# Designing a nanobody against PemK

A surface that mixes oily and charged side chains poses an awkward chemical problem. Covering the oily groups is favorable, but covering a charge strips away its water, a cost that polar partners must repay. The target here, the bacterial growth inhibitor PemK, has such a surface, and the binder is a nanobody. All structures and effects on binding described here come from computation, and none has been measured.

Target sequence: MTRFGMMLKRSDIVQIPFPFSDLTHQKRRPVLLLTAPDTFGDFLAAAVTSQAGHDDAILLQDDDIVEGRLPKASWIRATRLFSLNRDAVIVTLGNLKPEAFERIHGEICVRLGCKPCK

Starting nanobody: EVQLQASGGGFVQPGGSLRLSCAASGYTFGVLMVGWFRQAPGKEREFVSAINLVFDPETYYADSVKGRFTISRDNSKNTVYLQMNSLRAEDTATYYCAPIGIRSGSARVEFYDYWGQGTQVTVSS

Predicted complex (target, then binder):
């Protein structure tokens, strides 16, 4: 309780639980926060993958990250968006630099068929 | 909440094939996968197959159906399919599709409680 709480914000990269092959175990998968959690703790996130070649993939370079690094080359899946609650977050891996986040956010907007917001 | 509706069941002879459909409606908050489950009379529900909705396409199968059943997704129709080939008498059951995800307030993946009406598959000569 008195320990330093995890303050989640847009541009954070975090791990969430995800089902494993027998559905009785789970593994951790990274996601990029597109919004800060709202008053109920819900936030919008984009999937992060280590597989190249997806049509909607936006390359995430090590220089795009403020602190830390991802263990593998990674891409943001611009059309794999979903909502989660802050209670699902296991750990924060790092966060994107402001300019990298704005670039990736803009690319997501283009792929979704909207104009980038300032 | 997401609502999933299974359809496509019927009567088939052993060795035959059926394709089940699972159509989604509503919002998909916290849903990571869609799973197929089945329940024969007098038995507990058992896992059949699942497909990843969020990350790279990954599919999962119970040992009893591997090589015979194929799960797939049509993103344009927001529908998941279960192609069942080489059907056997023991595949006779009511088949349900259900979301798999993370419930609010949990760090664990959980199965949702509401599975809707199932679709009957009967394999008989």
């Amino acid at each position: 309780m008195t320990r330093f709480g995890m303050m989640l914000k847009r541009s954070d990269i975090v791990q969430i639980p995800f089902p494993f092959s027998d559905l009785t175990h789970q593994k951790r998968r990274p996601v990029l926060l597109l919004t800060a959690p709202d008053t109920f703790g819900d936030f919008l996130a984009a999937a992060v993958t280590s597989q190249a070649g997806h049509d909607d993939a936006i390359l995430l370079q090590d220089d795009d990250i403020v602190e830390g690094r991802l263990p593998k080359a990674s891409w943001i899946r611009a059309t794999r968006l979903f909502s989660l609650n802050r209670d699902a977050v296991i750990v924060t891996l790092g966060n994107l630099k402001p300019e990298a986040f704005e670039r990736i956010h803009g690319e997501i907007c283009v792929r979704l068929g909207c104009k980038p917001c300032k | 909440e997401v609502q999933l509706q299974a359809s496509g069941g019927g009567f088939v002879q052993p060795g035959g094939s059926l394709r089940l459909s699972c159509a989604a409606s509503g919002y998909t908050f916290g849903v990571l996968m869609v799973g197929w489950f089945r329940q024969a009379p007098g038995k507990e529900r058992e896992f059949v197959s699942a497909i990843n909705l969020v990350f790279d396409p990954e599919t999962y199968y119970a040992d009893s159906v591997k090589g015979r059943f194929t799960i797939s997704r049509d993103n344009s129709k927001n529908t998941v399919y279960l192609q069942m080939n080489s059907l056997r008498a023991e595949d006779t059951a009511t088949y349900y599709c259900a979301p798999i995800g993370i419930r609010s307030g949990s760090a664990r993946v959980e199965f949702y409680d509401y599975w809707g009406q199932g679709t009957q598959v009967t394999v008989s000569s």

Residues are numbered sequentially along each chain, without an antibody numbering scheme. Every edit is made to the nanobody, and each design is compared with the parent, the best design up to that point. The starting nanobody has no reliably predicted position on PemK.

## The CDR2 and CDR3 loops

What does Val109Thr do in CDR3? It ranks worse and is dropped. Threonine keeps valine's branched shape but trades a methyl group for a hydroxyl. Neither version docks convincingly, so no contact can be blamed.

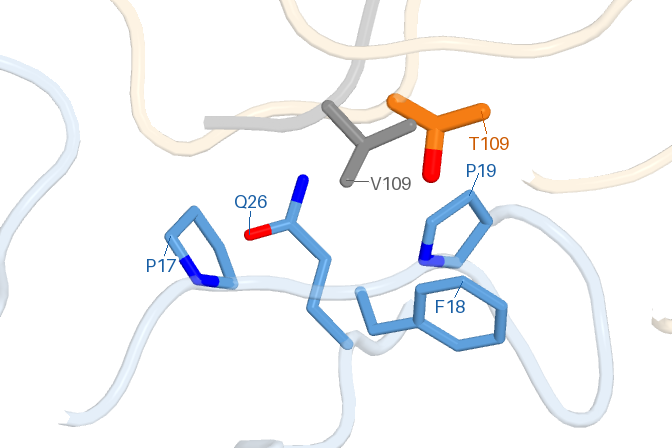
Val109Thr with target Pro17, Phe18, Pro19 and Gln26, showing the old side chain in gray, the new one in orange and the target in blue. The close-ups each come from a single predicted structure, whose polar contacts are dashed; the discussion ignores those that don't recur across predictions.

How does Asp56Leu fare in CDR2? It is predicted to be damaging, and Asp56 stays. Leucine replaces a negative charge with hydrocarbon, but the pose is uncertain before and after, leaving the cause open.

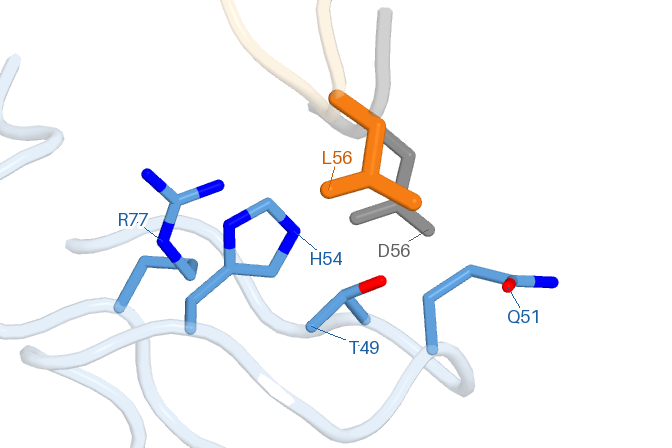
Asp56Leu with target Thr49, Gln51, His54 and Arg77.

What about the opposite exchange nearby, Leu53Asp? It is predicted to be tolerated, ranking about level with the parent. A credible pose does appear, in which Asp53 forms salt bridges with target Arg77 and Arg80 and a backbone hydrogen bond to Arg80. Attractive contacts evidently do not guarantee a better rank, and the edit is not kept.

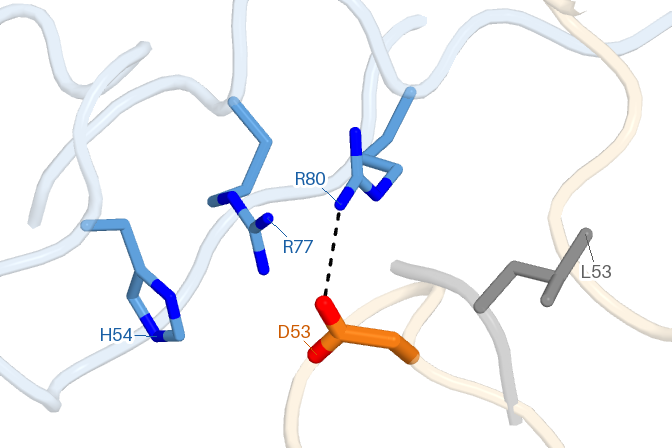
Leu53Asp with target His54, Arg77 and Arg80, the old binder overlaid on the new pose.

What comes of Phe55Tyr, which adds a hydroxyl to a CDR2 ring? The design ranks worse, so phenylalanine remains. With neither form placed dependably on the target, there are no contacts to explain the drop.

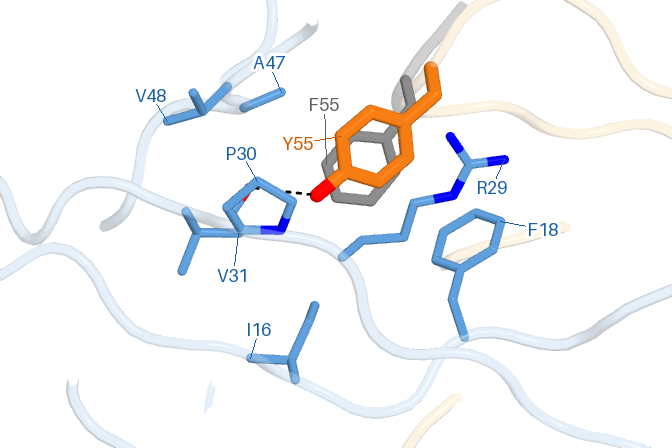
Phe55Tyr with target Ile16, Phe18, Arg29, Pro30, Val31, Ala47 and Val48.

How does CDR3 respond to Gly105Tyr? This design is expected to be a weaker binder and is set aside. A large ring in place of glycine adds bulk and restricts the backbone, but both poses are too uncertain to show whether either matters.

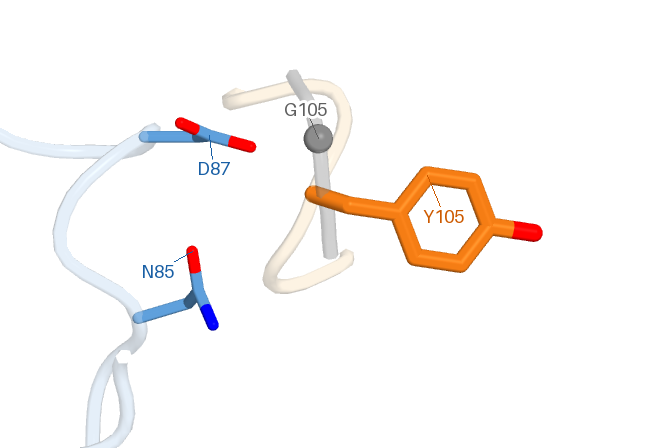
Gly105Tyr with target Asn85 and Asp87.

## CDR2 around target Phe18 and Arg29

What happens with Asn52Asp? It ranks better and becomes the parent. The nanobody now takes a well-defined pose, with Asp52 resting against target Phe18. The edit adds a negative charge with little change of shape, which may suit a site rich in arginine. Asp52 makes no salt bridge itself, however, so its contacts do not fully explain the gain.

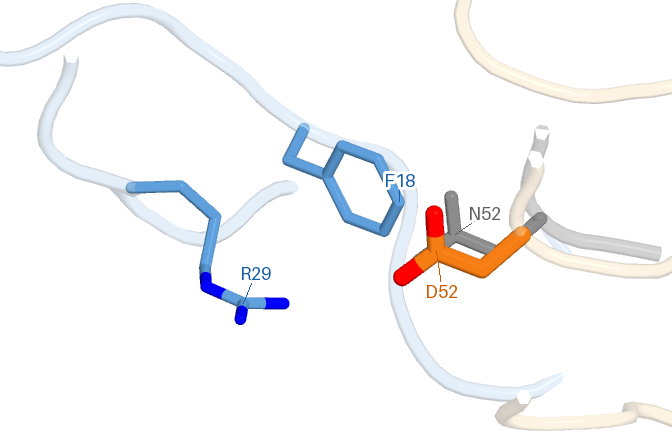
Asn52Asp with target Phe18 and Arg29.

What follows from Asp52Glu, the same charge on a longer arm? The edit is predicted to be damaging, and Asp52 is retained. The defined pose, with its contact to target Phe18, is lost. Taken with the asparagine result, this suggests that the position needs both a negative charge and a short side chain.

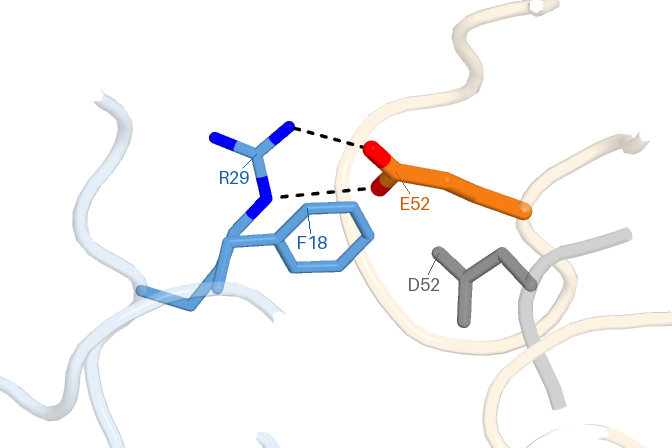
Asp52Glu with target Phe18 and Arg29.

Where does Asp56Trp leave the design? It ranks far worse and is discarded. In the parent, Asp56 forms a salt bridge with target Arg29, hydrogen bonds to Thr49, Gln51 and His54, and packs against Gln51. With tryptophan, no reliable pose remains. Leucine also fared worse here, so the likely lesson is that a hydrophobic side chain cannot stand in for the carboxylate among these polar partners.

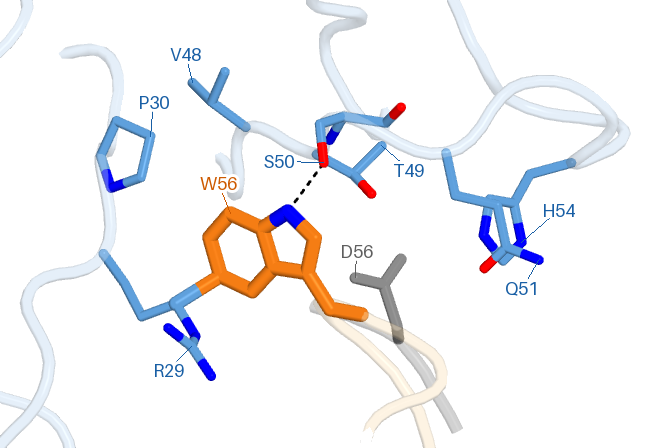
Asp56Trp with target Arg29, Pro30, Val48, Thr49, Ser50, Gln51 and His54.

## CDR3 near target Asp42 and Leu23

What is the effect of Ser104Asn? The design is expected to be a weaker binder, so the parent stands. Ser104 only grazes target Asp42 and Asn85, yet with the larger, still neutral asparagine the pose becomes uncertain. Such faint contacts do little to explain the loss.

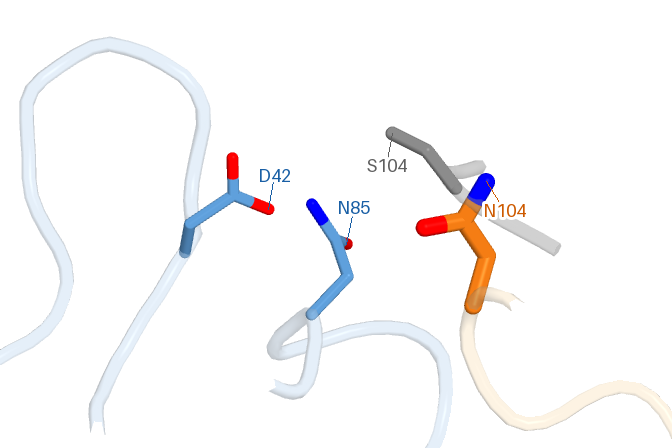
Ser104Asn with target Asp42 and Asn85.

How does Phe111Tyr compare? It is predicted to be tolerated, with no real change in rank, and is not carried forward. Either ring lies against target Leu23, so the hydroxyl seems to add little. Elsewhere, binder Glu58 gains a salt bridge with target Arg29, without lifting the design.

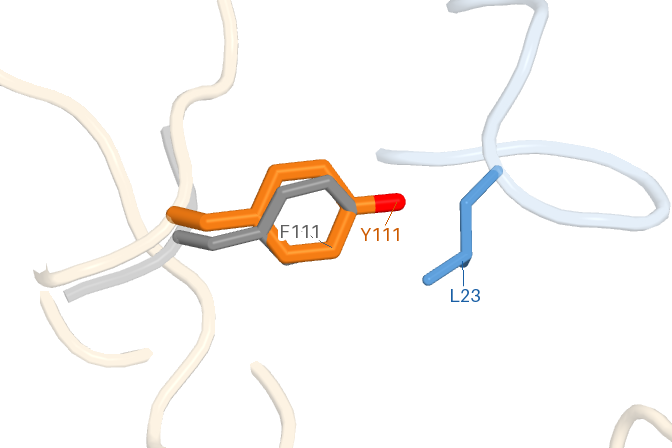
Phe111Tyr with target Leu23.

What does Ser104Arg bring? It is predicted to be advantageous, and this design is the new parent. Where serine hardly reached the target, arginine packs against Asp42 and Asn85 and forms a salt bridge with Asp42. Its length and positive charge probably turn a marginal contact into a useful one.

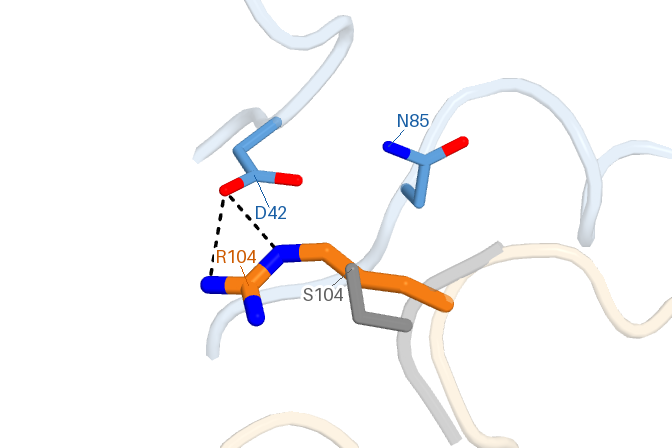
Ser104Arg with target Asp42 and Asn85.

## The charged residues at target Arg80 and Asp42

How does Pro57Asp turn out in CDR2? The design is expected to be a stronger binder and takes over as parent. Pro57 just brushed target His54, whereas Asp57 forms a salt bridge with target Arg80. That pairing is the likeliest reason, although removing proline also frees the backbone.

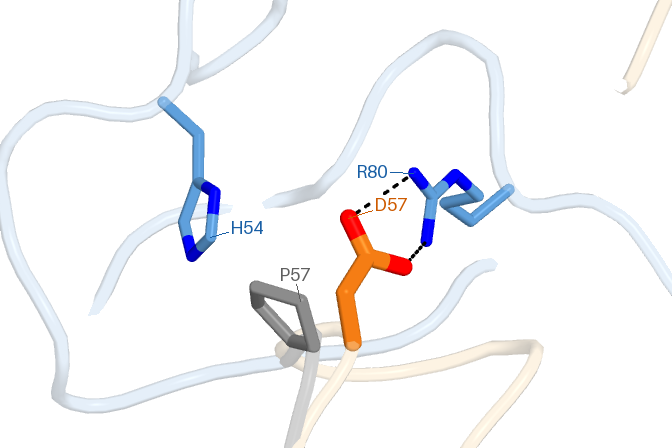
Pro57Asp with target His54 and Arg80.

What if Arg104Glu reverses the charge in CDR3? It ranks worse, and Arg104 stays. The packing and salt bridge with target Asp42 give way to two negative charges close together, and binder Leu32 also loses its contact with target Phe82. Since glutamate is fairly long too, the result suggests that arginine's charge matters and reach alone is not enough.

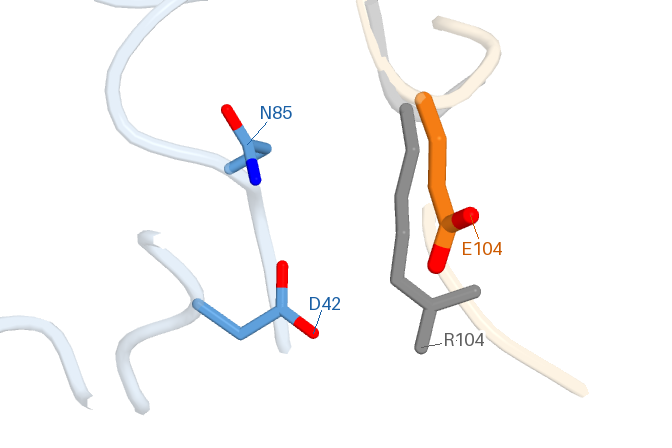
Arg104Glu with target Asp42 and Asn85.

## CDR2 against the target's strands

What does Phe55Tyr do in the present parent? Here it is predicted to be tolerated, ranking about the same, and is not adopted. Both rings pack against target Phe18, Arg29, Ala47 and Val48, and both residues keep a backbone hydrogen bond to Arg77. Tyrosine gains packing on Pro30 and a hydrogen bond to its backbone but loses touch with Val31, perhaps an even trade. The same edit ranked worse in the starting nanobody, so its effect depends on the surrounding sequence.

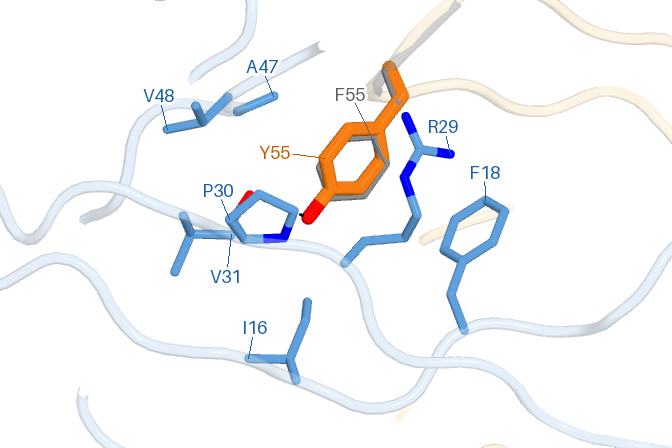
Phe55Tyr with target Ile16, Phe18, Arg29, Pro30, Val31, Ala47 and Val48.

And what of Val54Ile, which adds one carbon? It ranks level with the parent, so valine is kept. Both side chains lie against target Phe82, and Ile54 also makes a backbone hydrogen bond to Arg80. Either branched hydrophobic residue appears adequate.

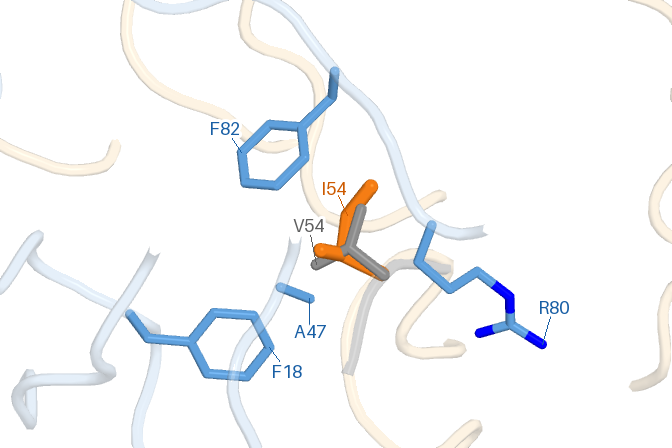
Val54Ile with target Phe18, Ala47, Arg80 and Phe82.

## The whole interface

The best design overall carries Asn52Asp/Pro57Asp/Ser104Arg. It ranks far better than the starting nanobody, and its interface is predicted with confidence.

Final nanobody: EVQLQASGGGFVQPGGSLRLSCAASGYTFGVLMVGWFRQAPGKEREFVSAIDLVFDDETYYADSVKGRFTISRDNSKNTVYLQMNSLRAEDTATYYCAPIGIRRGSARVEFYDYWGQGTQVTVSS

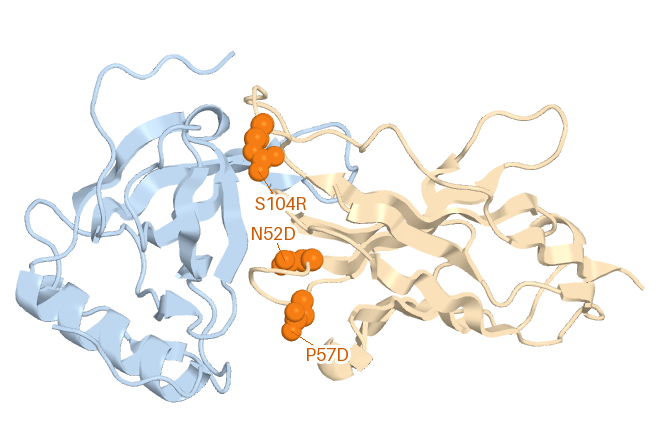
The final complex, with PemK in pale blue, the nanobody in pale orange and the side chains that differ from the start as orange spheres.

What does PemK want from a binder? The predictions favor a hydrophobic center with matched charges around it. Binder Leu32, Met33, Phe55 and Val109 gather on target Phe18, while Leu32 and Val54 cover Phe82 and Phe111 meets Leu23. In CDR1, which was never edited, Phe29 and Gly30 also engage the strand containing target Ser83.

For the charged positions, the predictions favor aspartate at binder 52, at 56 facing target Arg29 and its polar neighbors, and at 57 facing target Arg80, along with arginine at 104 facing target Asp42. Once the pose is established, tyrosine at 55 or 111 and isoleucine at 54 are tolerated but bring no gain.

The predictions argue against a longer acid at binder position 52, hydrophobic replacements at 56, and glutamate or asparagine at 104. Threonine at 109 and tyrosine at 105 also rank worse, though only the starting nanobody, with its uncertain pose, supplies that evidence.